# Minibinder mutations against a 13 kDa ribonucleoprotein-associated protein

The target was the 13 kDa ribonucleoprotein-associated protein of the Colletotrichum destructivum species complex, or possibly one domain of it.

Target sequence: MSDTLVAQIPQSFHHESQEVPGQSYPEPKPAALSDDLGNELYELLLLAFDQDQAVEGTTKVYEAVSNGEAELVVCAADVVRDFALDHVPALCESHGVLHVFVPSRYVLGQRCGFDYSISAATITSHEDSDLAAAINELKEKLQENQSRM

Starting binder sequence: NRRRSFSSSELEELAELIAQIIYALMQIVKEIADELLADLGEEKRRKKRERIVNRFLDEAFNIVFGIARIINAGNEERFDPYEVKRRYRRLERQ

All structures and binding effects described here were predicted by computer, and none was measured at the bench.

## The second helix and its surroundings

The first design combined the binder mutations D58N, N62Y, R69Y and K85V, and computed binding went down sharply from the starting reference. The binder could no longer be placed reliably on the target. D58 had hydrogen-bonded to the target's T58 and T59, and N62 to the backbone of target R81, F83 and A84. R69 had lain against target F83 and paired with D86, while K85 only grazed the surface. A bulky tyrosine seems a poor substitute for an asparagine reading the backbone, though no single mutation could be blamed.

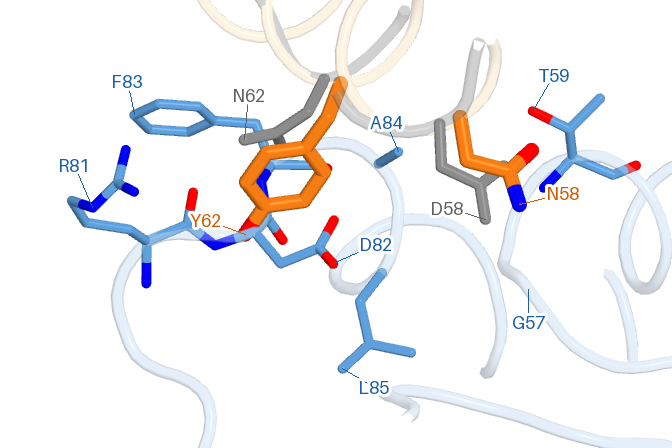
N62Y and D58N laid onto the earlier pose near target T59 and R81 to A84, with old side chains gray, new ones orange and target residues blue. Dashes in these pictures mark polar contacts in a single prediction; a bond that most other predictions lack is treated as absent in the text.

E50D, in the binder's second helix, was computed to be favorable and became the reference. Neither glutamate nor aspartate made steady contact with the target, but the neighboring binder residue R51 gained a salt bridge to target E56. The shorter acid may have left that arginine freer to reach across.

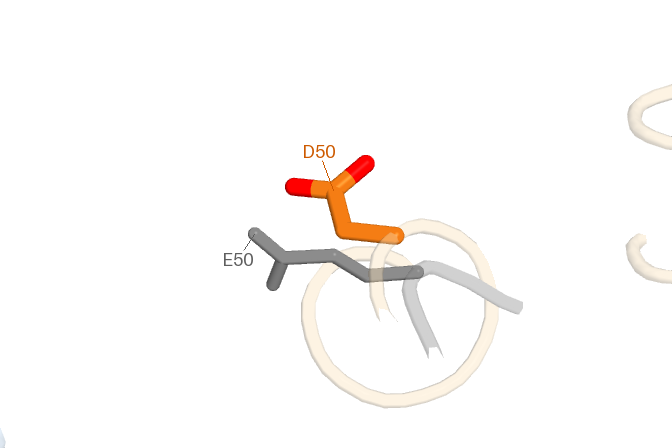
E50D, with no target residue close enough to be drawn.

R51W, N54F, R69Q and R89F together were expected to hurt badly, and left no dependable complex. In the reference, binder R51 and R89 formed salt bridges with target E56 and E63, while N54 rested against target K60 and R69 against F83. Aromatic rings cannot replace those charge pairs, which plausibly outweighed any relief from removing R89's positive charge near target K60.

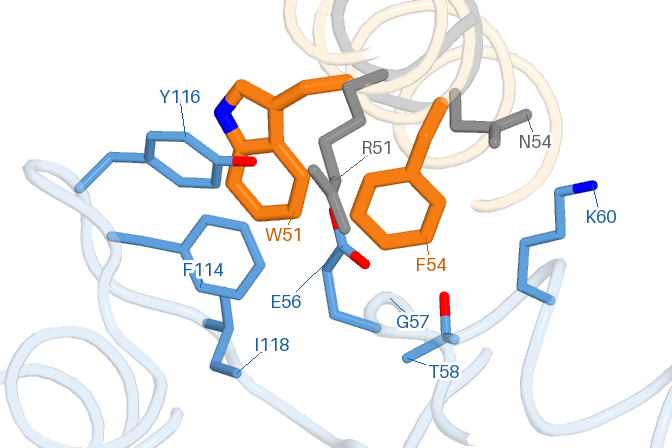
N54F and R51W laid onto the earlier pose, near target E56, K60, F114 and Y116.

With K47H, R55N, D58N and R69Q, computed binding again fell steeply and the docking became uncertain. Binder K47 had paired with target D52, and R55 and R69 had lain against target Y116 and F83. D58 had sat beside target G57, bonding to T58 and T59. Asparagine keeps aspartate's shape but trades an acceptor oxygen for a donor group, which may have disturbed that network, although the other three mutations also removed charge and reach.

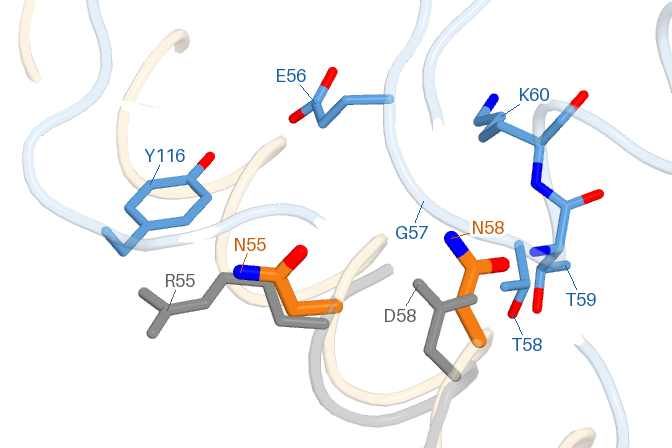
D58N and R55N laid onto the earlier pose, near target G57, T58, T59 and Y116.

L17E left computed binding essentially unchanged and was not kept. This position in the binder's first helix had no lasting target contact with either side chain, consistent with the indifference to an added charge.

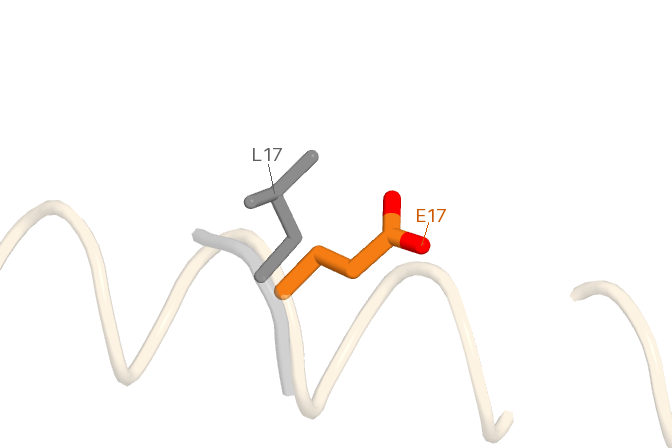
L17E, with no target residue within drawing range.

## Contacts with the target's aromatic residues

The combination of L11D, R45A, R55I and Y82M was computed to be strongly unfavorable, with no trustworthy placement of the binder. Binder L11 and R45 had not engaged the target, but R55 had met target Y116. Y82, in the binder's third helix, had leaned on target Y62 and hydrogen-bonded to H87. Methionine offers neither a ring nor a hydroxyl, and isoleucine lacks arginine's length, so either could have contributed.

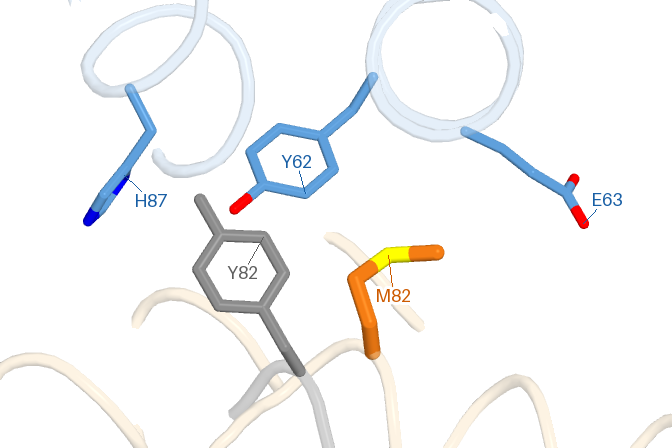
Y82M beside target Y62, E63 and H87.

Computed binding also dropped far below the reference for K47E, R55F, N62F and Y82V, and no convincing complex emerged. K47E put an acid where the binder had paired with target D52, and N62F removed the amide that bonded to the backbone of target R81, F83 and A84. The side chains meeting target Y116 and Y62 changed too, so the damage could not be apportioned.

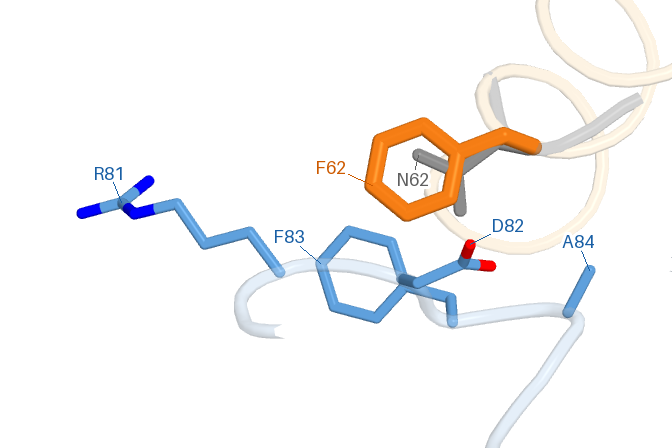
N62F laid onto the earlier pose, against target R81, D82, F83 and A84.

L57I alone was expected to hurt severely, leaving the binder's position unresolved. Binder L57 had only brushed target T59, so the contacts did not explain a loss this large. Isoleucine branches close to the backbone and might have fitted the second helix less well.

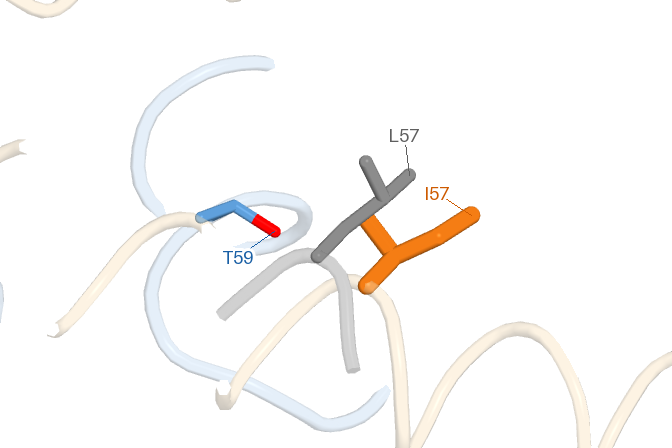
L57I next to target T59.

L57R, G66A, Y82H and Q94R were together computed to be highly unfavorable, although this binder still docked. Its R57 and A66 made fuller contact with target T59 and F83 than their predecessors had, and position 94 stayed out of contact. H82 lay against target Y62 and hydrogen-bonded to it, replacing the tyrosine's bond to H87. The salt bridge from binder R51 to target E56 disappeared, which may have mattered more than the added packing.

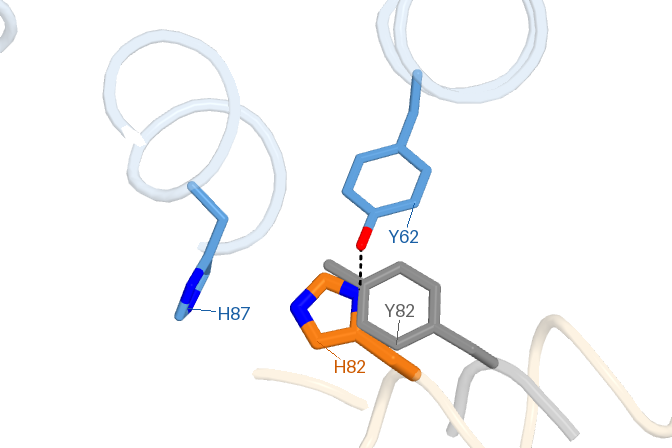
Y82H with target Y62 and H87.

## The patch around target E56, K60 and Y116

R51F on its own sent computed binding sharply down, and the complex was no longer well defined. The binder's arginine had done two jobs, lying against target F114 and pairing with E56. Phenylalanine could in principle do the first but never the second. Together with the earlier tryptophan design, this suggested that an aromatic neighbor was not enough to make a ring suitable here.

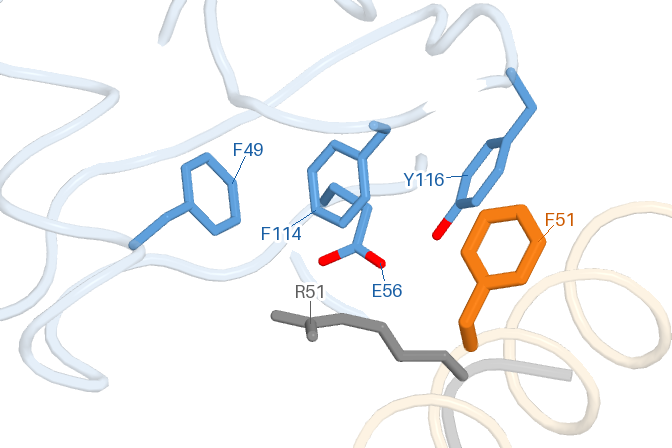
R51F laid onto the earlier pose, among target F49, E56, F114 and Y116.

N54I was computed to be very unfavorable, with no reliable docking. Binder N54 had rested against target K60 without a steady hydrogen bond. A branched hydrocarbon may have been a poorer neighbor for the charged lysine than the small polar amide.

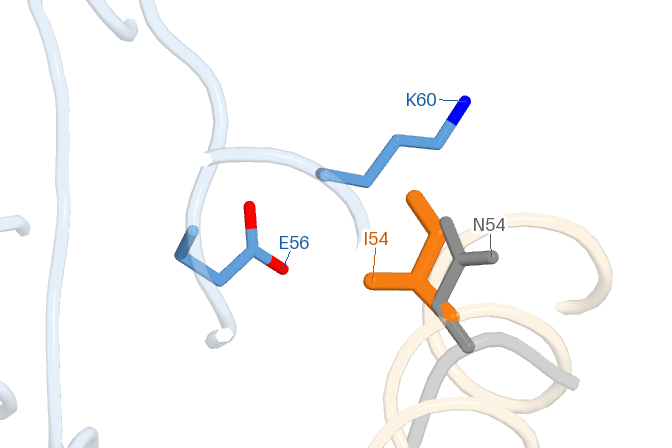
N54I laid onto the earlier pose, near target E56 and K60.

The tyrosine mutations R55Y, F61Y, F65Y and R69Y were collectively expected to hurt greatly, and the binder found no settled position. Its F61 had contacted target T59, and its F65 had nestled against target F83, A84 and H87. Added hydroxyls could have been crowded or left without partners there, but the arginines meeting target Y116 and F83 were replaced at the same time.

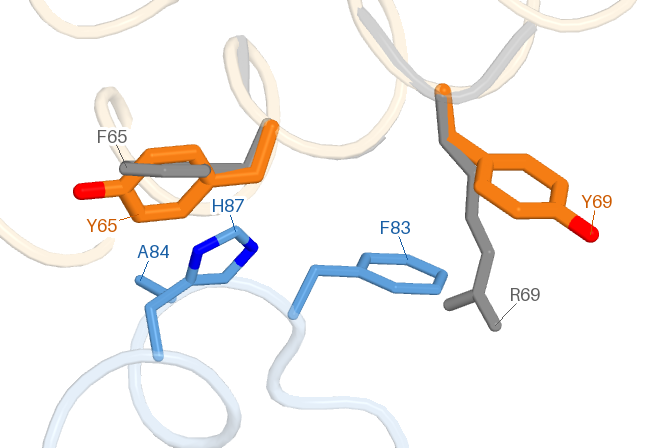
F65Y and R69Y laid onto the earlier pose, beside target F83, A84 and H87.

Computed binding went down steeply with N54M, again without a credible complex. Methionine is flexible and unbranched, so branching alone was an unlikely explanation for the isoleucine result. Isoleucine, methionine and the earlier phenylalanine are all larger and greasier than asparagine, pointing to size or polarity as the constraint opposite target K60.

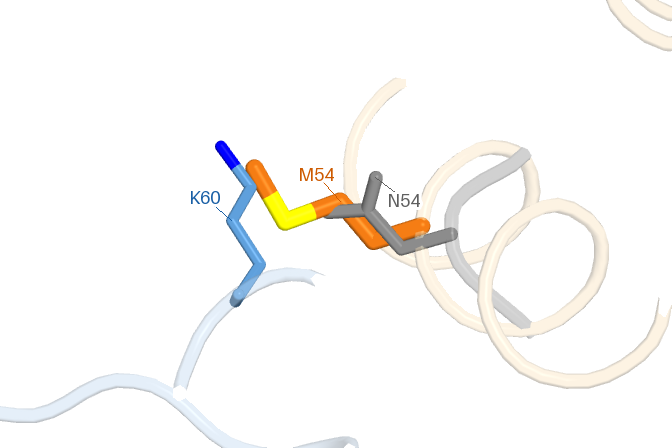
N54M laid onto the earlier pose, facing target K60.

R51Y, L57T, F61S and N62R made a design computed to be far less favorable than the reference, with its placement in doubt. Tyrosine could not preserve the salt bridge to target E56, and threonine and serine offered less surface toward target T59. Arginine was probably too long to reproduce the backbone bonds of binder N62, though these effects were not separable.

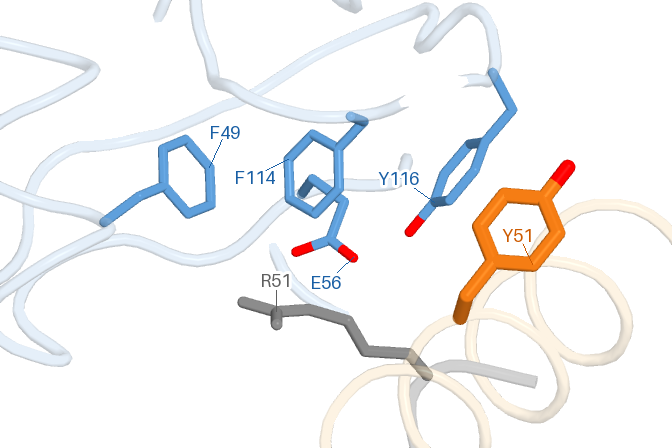
R51Y laid onto the earlier pose, near target F49, E56, F114 and Y116.

By itself, R55Y was expected to hurt a great deal, and no stable arrangement was predicted. Binder R55 had lain against target Y116, where a long, flexible cation can settle onto a ring. Tyrosine, like the asparagine, isoleucine and phenylalanine tried in combinations, lacks that mix of charge and flexibility, which may be what the site needed.

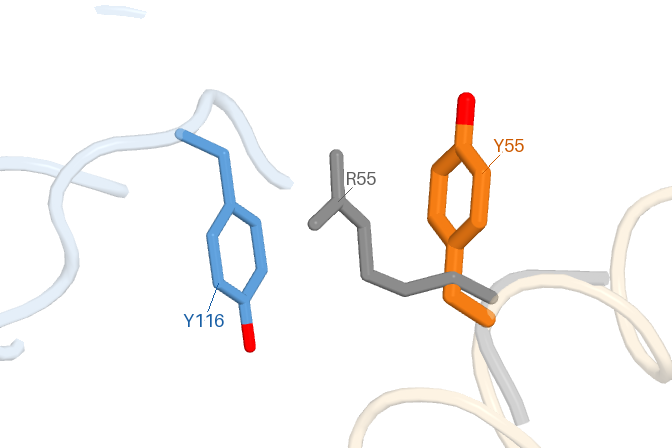
R55Y laid onto the earlier pose, beside target Y116.

## The third helix and positions outside the interface

With L17E, R78P, E83A and K85L, computed binding went up substantially, and this design became the reference. Binder positions 17, 78 and 83 made no steady target contact before or after. K85 had merely skimmed target T58, T59 and Y62, whereas L85 sat against T59, Y62 and E63. Binder R86 gained a hydrogen bond to target Y62 and R89 added packing against E63, while N62 lost its bond to the backbone of target A84.

Leucine plausibly suited the ring and nonpolar side-chain atoms of this target helix better than a charged lysine did. K85L was never tested alone, however, and the loop proline or helix-friendly alanine could have helped shape the binder. L17E had been neutral by itself.

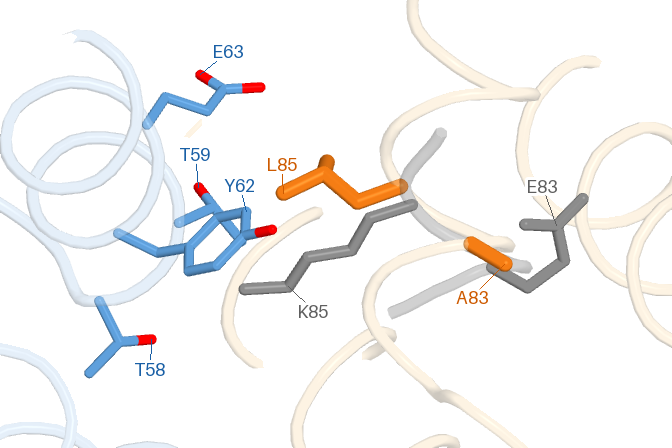
K85L and E83A, with target T58, T59, Y62 and E63.

I63V made no appreciable difference to computed binding and was not carried forward. Neither side chain at this second-helix position steadily touched the target. Binder N62 regained its bond to the backbone of target A84, suggesting that this particular bond counted for little.

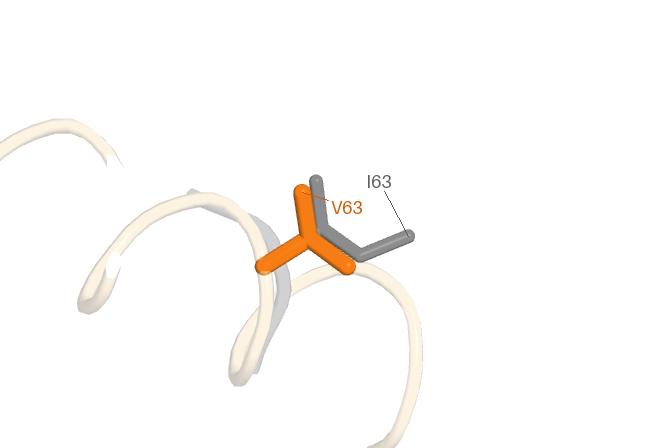
I63V, with no target residue near enough to be shown.

## What the target favored

The best design carried L17E, E50D, R78P, E83A and K85L. It formed a confidently modelled interface, and its computed binding was far above that of the start.

Final binder sequence: NRRRSFSSSELEELAEEIAQIIYALMQIVKEIADELLADLGEEKRRKKRDRIVNRFLDEAFNIVFGIARIINAGNEEPFDPYAVLRRYRRLERQ

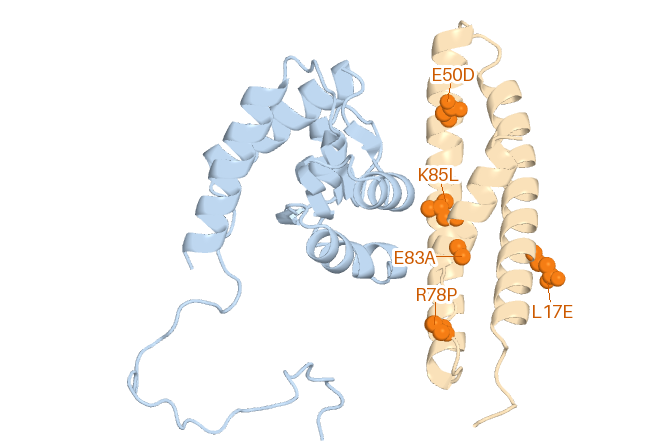
The whole final complex, with the target pale blue, the binder pale orange and side chains that differ from the start as orange spheres.

The predictions favored a largely polar face on the binder's second helix. Single mutations supported keeping R51 against target E56 and F114, the small polar N54 beside target K60, R55 against target Y116, and leucine at 57. Aspartate at 50 was preferred over glutamate, perhaps through its effect on R51.

Evidence for the remaining positions came from contacts and combined mutations, so it was less certain. It favored binder D58 and N62 as compact partners for the target backbone at T58 to T59 and R81 to F83, phenylalanines at 61 and 65 against target T59 and the F83, A84 and H87 patch, and R69 beside target F83. On the third helix, it favored Y82 and a nonpolar L85 against target Y62, with R86 bonding to that tyrosine and R89 pairing with target E63.

The predictions most clearly argued against rings in place of binder R51 or R55, larger hydrophobic side chains at 54, and isoleucine at 57. Added hydrophobicity at the interface accompanied a computed gain only in the design where leucine replaced a lysine that had scarcely engaged the target.